Side-chain choices for a minibinder against a DUF309 domain-containing protein

This site on a DUF309 domain-containing protein from a Chloroflexota bacterium poses a problem of mixed chemistry. Its helices display acidic, basic and aromatic side chains close together, so a binder has to cover the greasy surfaces without leaving buried polar groups short of partners.

Target sequence: MSPRTTLPPLTEDAKREALAKAVREFNSWRFYDCHETLEDVWRAESSDLVDFYQGIIKVAAGFHHLLRGNHKGTVNLLGPALTLLEPYRPSCLGVNVQRLIDEAGACYQRVRELGSQRLSEFDRATLPQIDYGAAPQ

Starting design, a helical minibinder of 85 residues: QLQRYAWDLYYLVQYLVDPDKDEEARREARKYSEEERRLVEEMKEVQEEIERARSEEEKMRAFERLDRLYMRFREAKRERKRREQ

This is the structural model for those sequences.
Amino acid sequence: MSPRTTLPPLTEDAKREALAKAVREFNSWRFYDCHETLEDVWRAESSDLVDFYQGIIKVAAGFHHLLRGNHKGTVNLLGPALTLLEPYRPSCLGVNVQRLIDEAGACYQRVRELGSQRLSEFDRATLPQIDYGAAPQ
Amino acid sequence: QLQRYAWDLYYLVQYLVDPDKDEEARREARKYSEEERRLVEEMKEVQEEIERARSEEEKMRAFERLDRLYMRFREAKRERKRREQ
């Protein structure tokens, strides 16, 4: 049995609205909210986009823990997130995946360089913004 | 699938069950309905089981239970917020 509890499928409009909302939350550093918003989409998704949503969820969760000083949580979430997002380069559903991977990857490397003892030195101004353009209808 | 998601779930629940170091988490915890509080206590117990697990099979079964409790918590939270509108 898959450990992931699933939800009924969402309409395409609902998924698009959720993604837009999640991007706004991410870009406001409301990372926990971003994860909640996309989790519903992720649990309803049955297509090849499952890992796209999960990748963004993991980036958001990783940054949530980074802001709370949890080095282990940050590393364990960001590393796998970058792997999950790789197939969606350069862009997916209006999200500039290449830029997200590059910028979150830089944060991930910096967090690893600092280690848990120096995590307070992480420069929060370097947190990525998700570059998102809604596609024409 | 579970191993990729297990860290997500583990750290999300850890945030919910240990709010002491985060002012926003404490503020949200004060708002919990009775159902939310009960589910948080159940999730805390399951997380402790995960930490004590001695095999991957035992750990995965506990993660499955945690996932179901977490989803019930999410639903209880949505219900509370609807009533507050």
């Amino acid at each position: 049995m898959s450990p992931r509890t699933t939800l009924p499928p969402l309409t395409e409009d609902a998924k698009r609205e959720a993604l837009a909302k999640a991007v706004r939350e991410f870009n406001s550093w409301r990372f926990y909210d971003c994860h909640e918003t996309l989790e519903d989409v992720w649990r309803a998704e049955s297509s090849d986009l499952v890992d796209f949503y999960q990748g963004i969820i993991k980036v958001a969760a990783g940054f949530h823990h980074l802001l709370r000083g949890n080095h282990k949580g940050t590393v364990n979430l960001l590393g796998p997130a970058l792997t999950l997002l790789e197939p969606y380069r350069p862009s997916c559903l209006g999200v500039n995946v290449q830029r997200l991977i590059d910028e979150a990857g830089a944060c991930y490397q910096r967090v690893r360089e600092l280690g848990s003892q120096r995590l307070s030195e992480f420069d929060r101004a370097t947190l990525p913004q998700i570059d998102y353009g809604a596609a024409p209808q | 699938q579970l191993q990729r998601y297990a860290w997500d779930l583990y750290y999300l629940v850890q945030y919910l069950v240990d709010p002491d170091k985060d002012e926003e988490a404490r503020r949200e915890a004060r708002k919990y309905s009775e159902e939310e509080r009960r589910l948080v206590e159940e999730m805390k117990e399951v997380q402790e089981e995960i930490e004590r697990a001695r095999s991957e099979e035992e750990k995965m079964r506990a993660f499955e239970r945690l996932d179901r409790l977490y989803m019930r918590f999410r639903e209880a939270k949505r219900e509370r917020k609807r009533r507050e509108q």

All structures here are computed, as is every verdict on whether a substitution strengthens binding, weakens it or leaves it alone. Each candidate is made from the running best, initially the starting design, which meets the target mainly through helices 1 and 4.

1. Y11I/R78Y is predicted to diminish binding sharply. In helix 1, binder Tyr11 lies against target His65, Lys72 and Gly73 and hydrogen-bonds to Asn76, while in helix 4, Arg78 forms a salt bridge with target Asp40. Isoleucine lacks the ring and hydroxyl, and tyrosine lacks the charge. Either loss could matter, but the variant cannot be placed reliably, so its contacts are unknown.

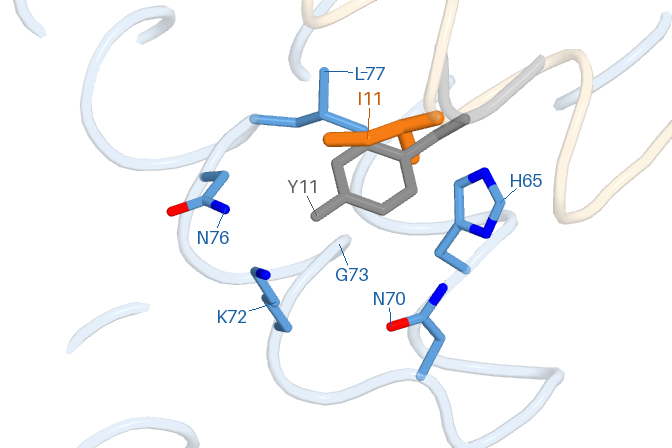
Y11I laid onto the earlier design's pose near target His65, Gly73 and Asn76, with the old side chain gray, the new one orange and target residues blue. Dashes in these pictures mark polar contacts in a single prediction; the text counts only contacts that most of the models share.

2. With R68I/Y70Q, predicted affinity is far lower. Binder Arg68 only grazes target Thr5, whereas its helix 4 neighbor Tyr70 hydrogen-bonds to target His35 and Glu39. No dependable complex emerges, but a reasonable suspicion is that the shorter glutamine cannot span those partners.

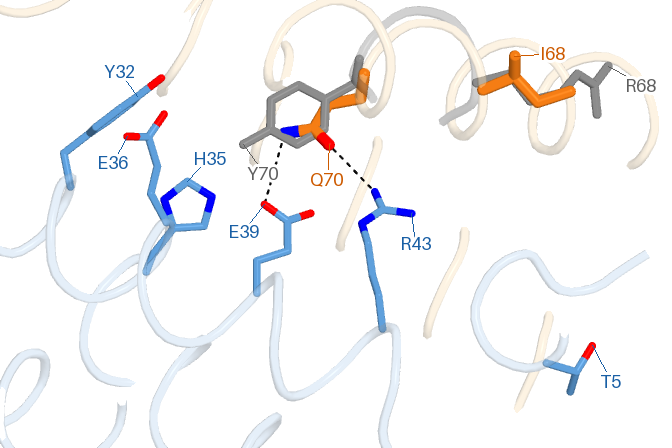
Y70Q and R68I with target Thr5, His35, Glu39 and Arg43.

3. Predicted affinity decreases with Y11A/E24Q. Binder Ala11 keeps only a faint contact with target His65, giving up the ring's packing and the hydrogen bond to Asn76. Binder position 24, in helix 2, brushes target Arg68 both before and after, so the missing tyrosine is the likelier cause.

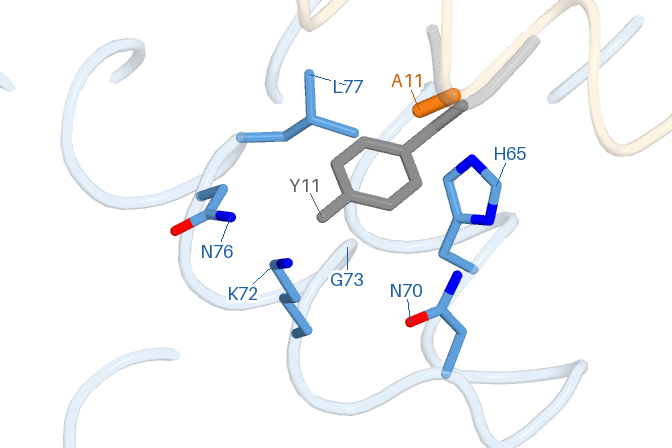
Y11A beside target His65, Lys72, Gly73 and Asn76.

4. L12F/D67R lowers predicted affinity greatly, leaving no trustworthy bound arrangement. Binder Leu12 rests on target Tyr32 and His35, and binder Asp67 hydrogen-bonds to target Thr5 and pairs with Arg43. A rigid phenyl ring may crowd the first site, and arginine may repel the target's Arg43 at the second. The two effects cannot be separated.

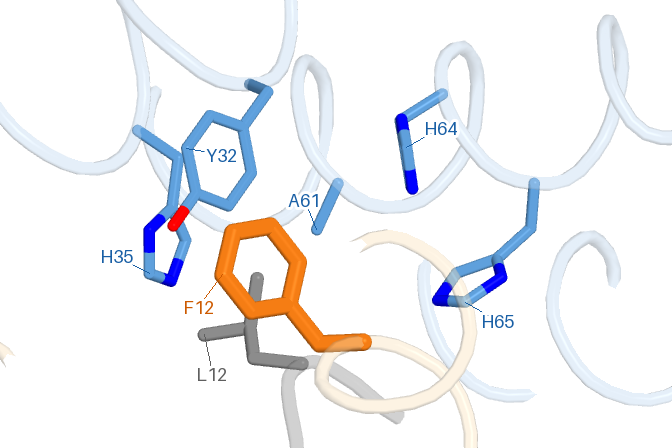
L12F among target Tyr32, His35, Ala61 and His64.

5. L16H/E64P is predicted to diminish binding. Binder His16 packs against and hydrogen-bonds to target Tyr32, which leucine hardly reaches, and position 64 stays in marginal contact with target Pro3. However, binder Tyr70 loses its hydrogen bond to target Glu39, and binder Arg74 loses its salt bridge to target Glu36 while approaching the positive Arg43. Proline may be distorting helix 4.

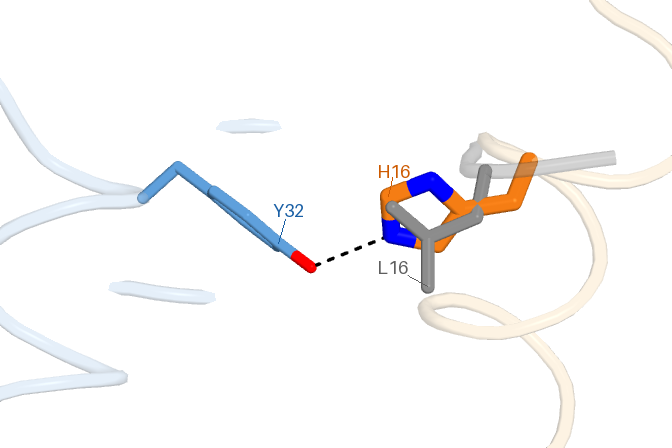
L16H next to target Tyr32.

6. For Y15F/E24Q, predicted affinity is lower. Binder Phe15 retains the helix 1 tyrosine's packing with target Tyr32 and His64 but loses Arg68, and binder position 24 also loses its light touch on that arginine. This suggests that the hydroxyl, the nearby negative charge or both help to hold that edge of the site.

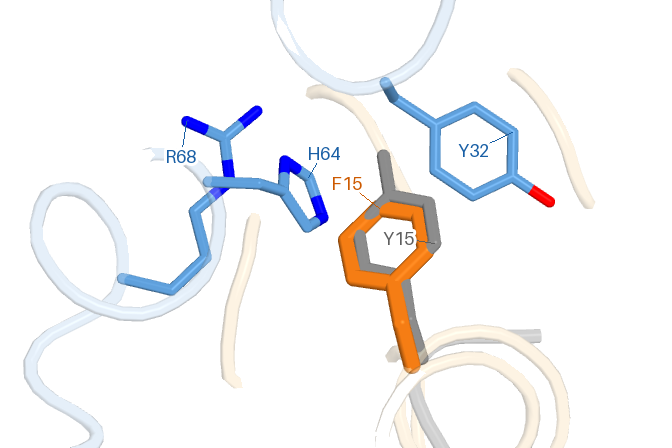
Y15F with target Tyr32, His64 and Arg68.

7. Predicted affinity decreases steeply with L12K/R74I, and the variant has no reliable placement. Lysine brings a charge to where binder Leu12 covers target Tyr32 and His35, which is probably costly to bury. Isoleucine, meanwhile, cannot form the salt bridges of binder Arg74 to target Glu36, Glu39 and Asp40. Neither substitution can be blamed alone.

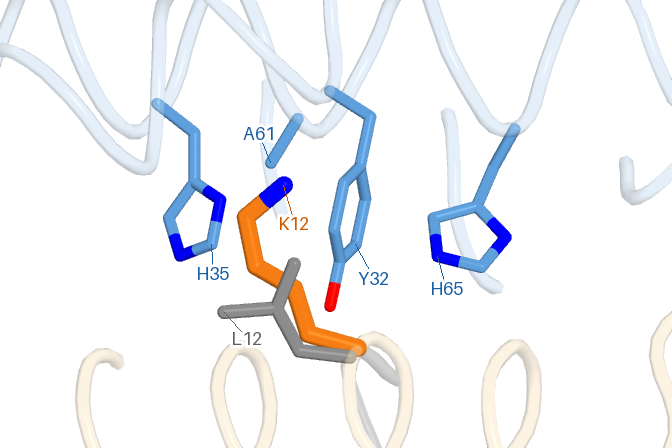
L12K laid onto the earlier design's pose, near target Tyr32, His35, Ala61 and His65.

8. Y5W/D8T is predicted to boost binding. In helix 1, Trp5 gives up tyrosine's hydrogen bonds to target Glu39 and Arg43 and lies against both Glu39 and Trp42. Binder Thr8 replaces a salt bridge to target Lys58 with a hydrogen bond and stays against Leu77, while binder Leu12 gains a backbone hydrogen bond with target Tyr32. Broader aromatic packing or less buried charge could explain the gain. Both substitutions enter the running best.

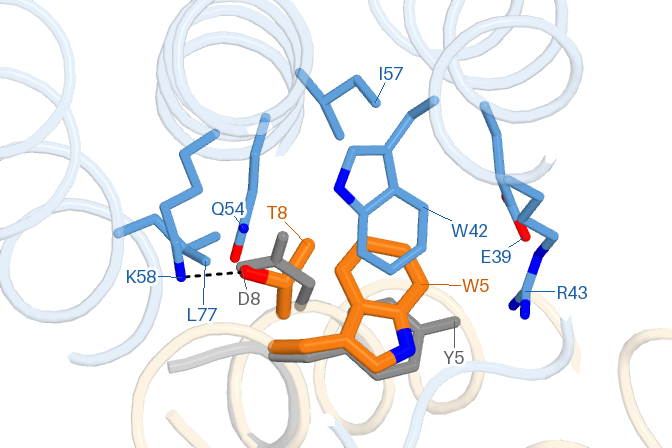
Y5W and D8T with target Glu39, Trp42, Lys58 and Leu77.

9. Q14L/E24I leaves predicted affinity about the same and is not kept. Binder Leu14 only skims target Asn70, to which glutamine hydrogen-bonds, and position 24 has no lasting contact either way. That hydrogen bond appears dispensable, perhaps because water can replace it.

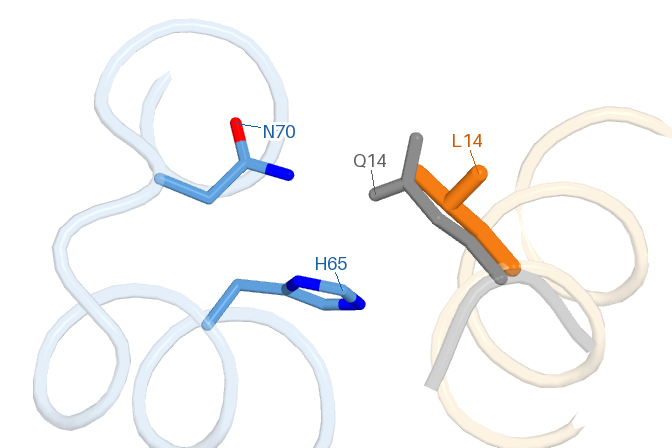
Q14L near target His65 and Asn70.

10. With R4D/L12M, predicted affinity increases. Binder Met12 loses the backbone hydrogen bond to target Tyr32, but still covers Tyr32 and His35 and now reaches Ala61 and His64. Binder Asp4 keeps a backbone hydrogen bond with target Lys58 and drops arginine's packing against Leu84. Flexible methionine plausibly fills its recess better, though the charge reversal may contribute. Both are carried forward.

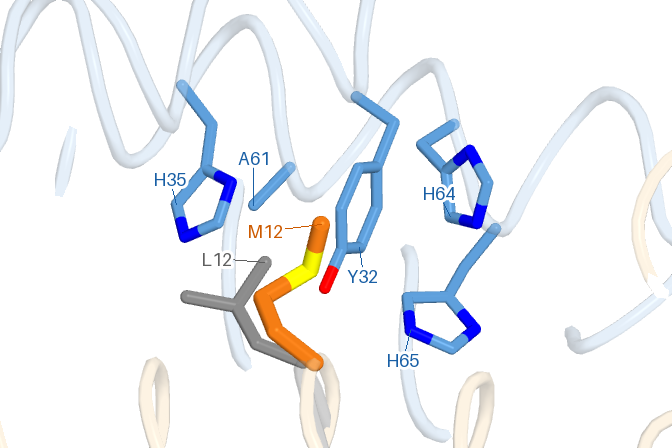
L12M among target Tyr32, His35, Ala61 and His64.

11. E24D/A25H makes no appreciable difference to predicted affinity. Neither helix 2 position engages the target consistently before or after, and the running best stands.

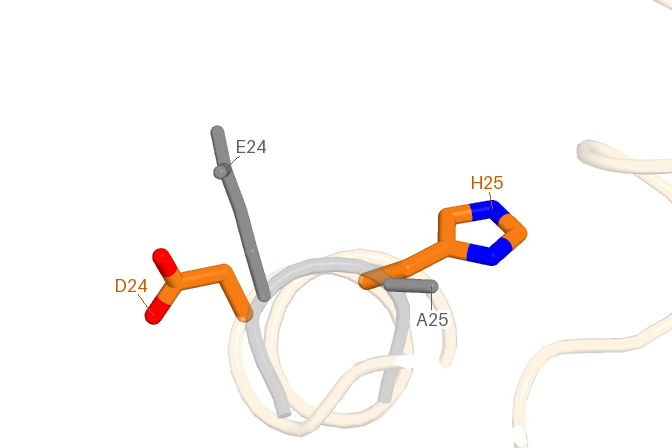
E24D and A25H, with no target residue close enough to draw.

12. Predicted affinity is essentially unchanged by E23P/E51D, which is not adopted. These positions, in binder helices 2 and 3, make no persistent target contact in either form, which may be why even proline is tolerated.

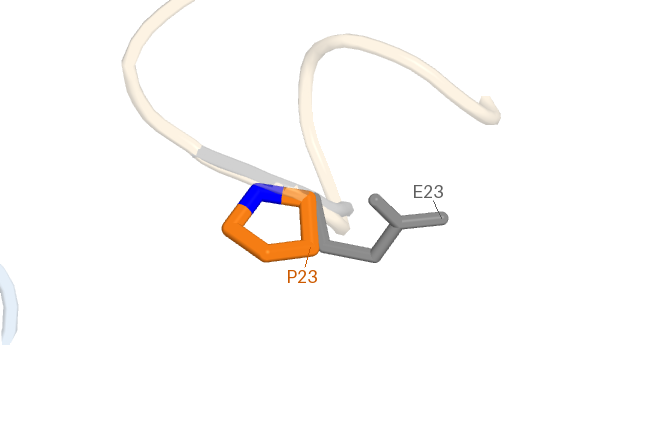
E23P, with no target residue near enough to show.

13. S55T/R74K is predicted to diminish binding. Binder Lys74 keeps the salt bridges to target Glu39 and Asp40, but loses arginine's hold on the side chain and backbone of Glu36 and sits near the like-charged Arg43. Binder position 55 is in a loop off the interface, so lysine is the more probable cause.

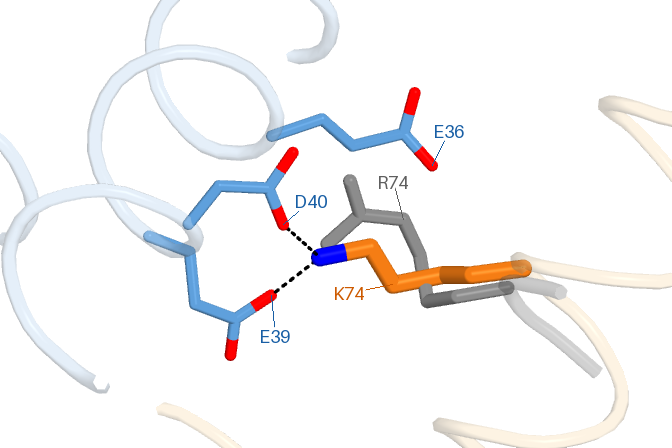
R74K facing target Glu36, Glu39 and Asp40.

14. Y11K/M12L gives lower predicted affinity. Binder Lys11 retains only target Leu77, abandoning tyrosine's contacts with His65, Gly73 and Asn76. Binder Leu12 regains its backbone hydrogen bond with target Tyr32 but loses His64, and the hydrogen bonds from binder Asp4 and Gln14 disappear too. Helix 1 seems less well seated, and both substitutions may play a part.

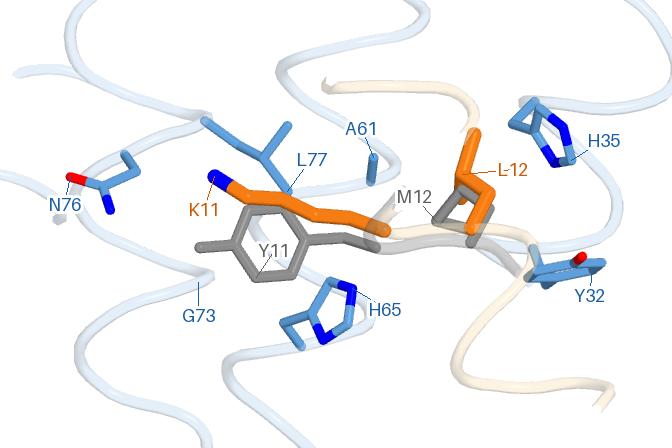
Y11K and M12L with target Tyr32, His35, His65, Asn76 and Leu77.

15. With D18N/R74V, predicted affinity holds roughly level, and the running best is retained. Binder loop position 18 has no stable contact before or after. Binder Val74 forfeits the salt bridges and scarcely meets target Glu36. Elsewhere, binder Tyr70 loses packing against target Glu39, and binder Glu64 gains it against target Pro3. The contacts do not readily explain this tolerance, though it hints that lysine's trouble involves repulsion as well as lost bonds.

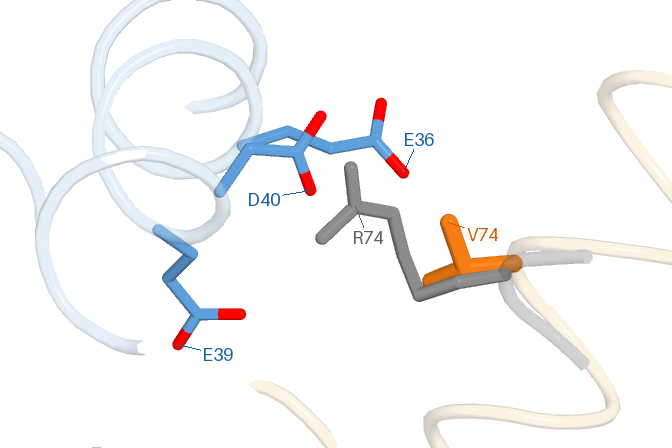
R74V facing target Glu36, Glu39 and Asp40.

16. Predicted affinity decreases with R74K/R78E. Binder Lys74 again loses target Glu36 and approaches Arg43. Binder Glu78 cannot keep the salt bridge to target Asp40, and binder Tyr70 loses its hydrogen bond to target His35. A poorer charge match along helix 4 is a plausible reading.

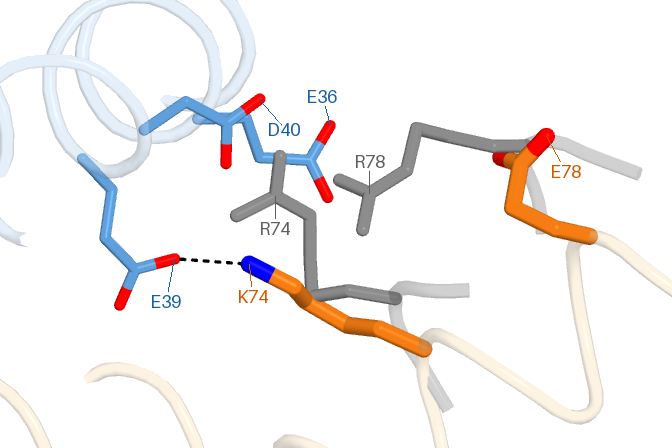
R74K and R78E with target Glu36, Glu39 and Asp40.

The best design overall is candidate 10, which carries R4D/Y5W/D8T/L12M. Its predicted affinity is far higher than that of the starting design, and its interface is modelled with confidence.

Final sequence: QLQDWAWTLYYMVQYLVDPDKDEEARREARKYSEEERRLVEEMKEVQEEIERARSEEEKMRAFERLDRLYMRFREAKRERKRREQ

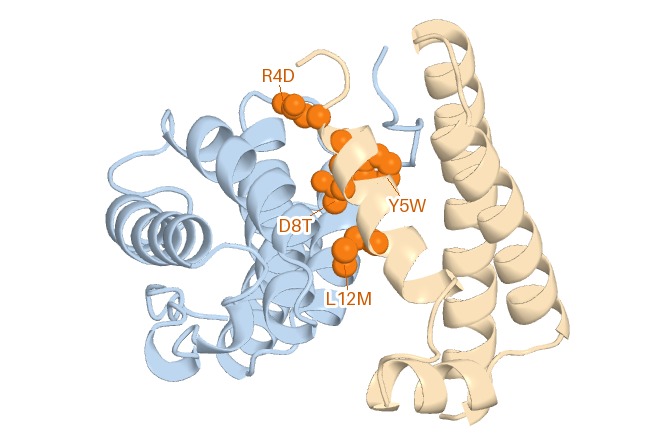
The whole final complex, with the target pale blue, the binder pale orange and the side chains changed by R4D/Y5W/D8T/L12M as orange spheres.

On binder helix 1, the predictions favor large, uncharged side chains: Trp5 against target Glu39 and Trp42, Tyr11 against target His65 and Asn76, flexible Met12 among target Tyr32, His35, Ala61 and His64, and Tyr15 reaching target Arg68. Binder Thr8 and Asp4 add hydrogen bonds with target Lys58. The gains come in pairs, so individual credit remains uncertain.

On helix 4, they favor polar partners: Tyr70 for target His35 and Glu39, Asp67 for target Arg43, and Arg78 for target Asp40. Binder position 74 accepts arginine or valine, while both candidates with lysine there fare worse. With the same caution about paired changes, the predictions argue against removing the ring at binder position 11 or 70, placing lysine or phenylalanine at 12, reversing the charge at 67 or 78, and putting proline into helix 4.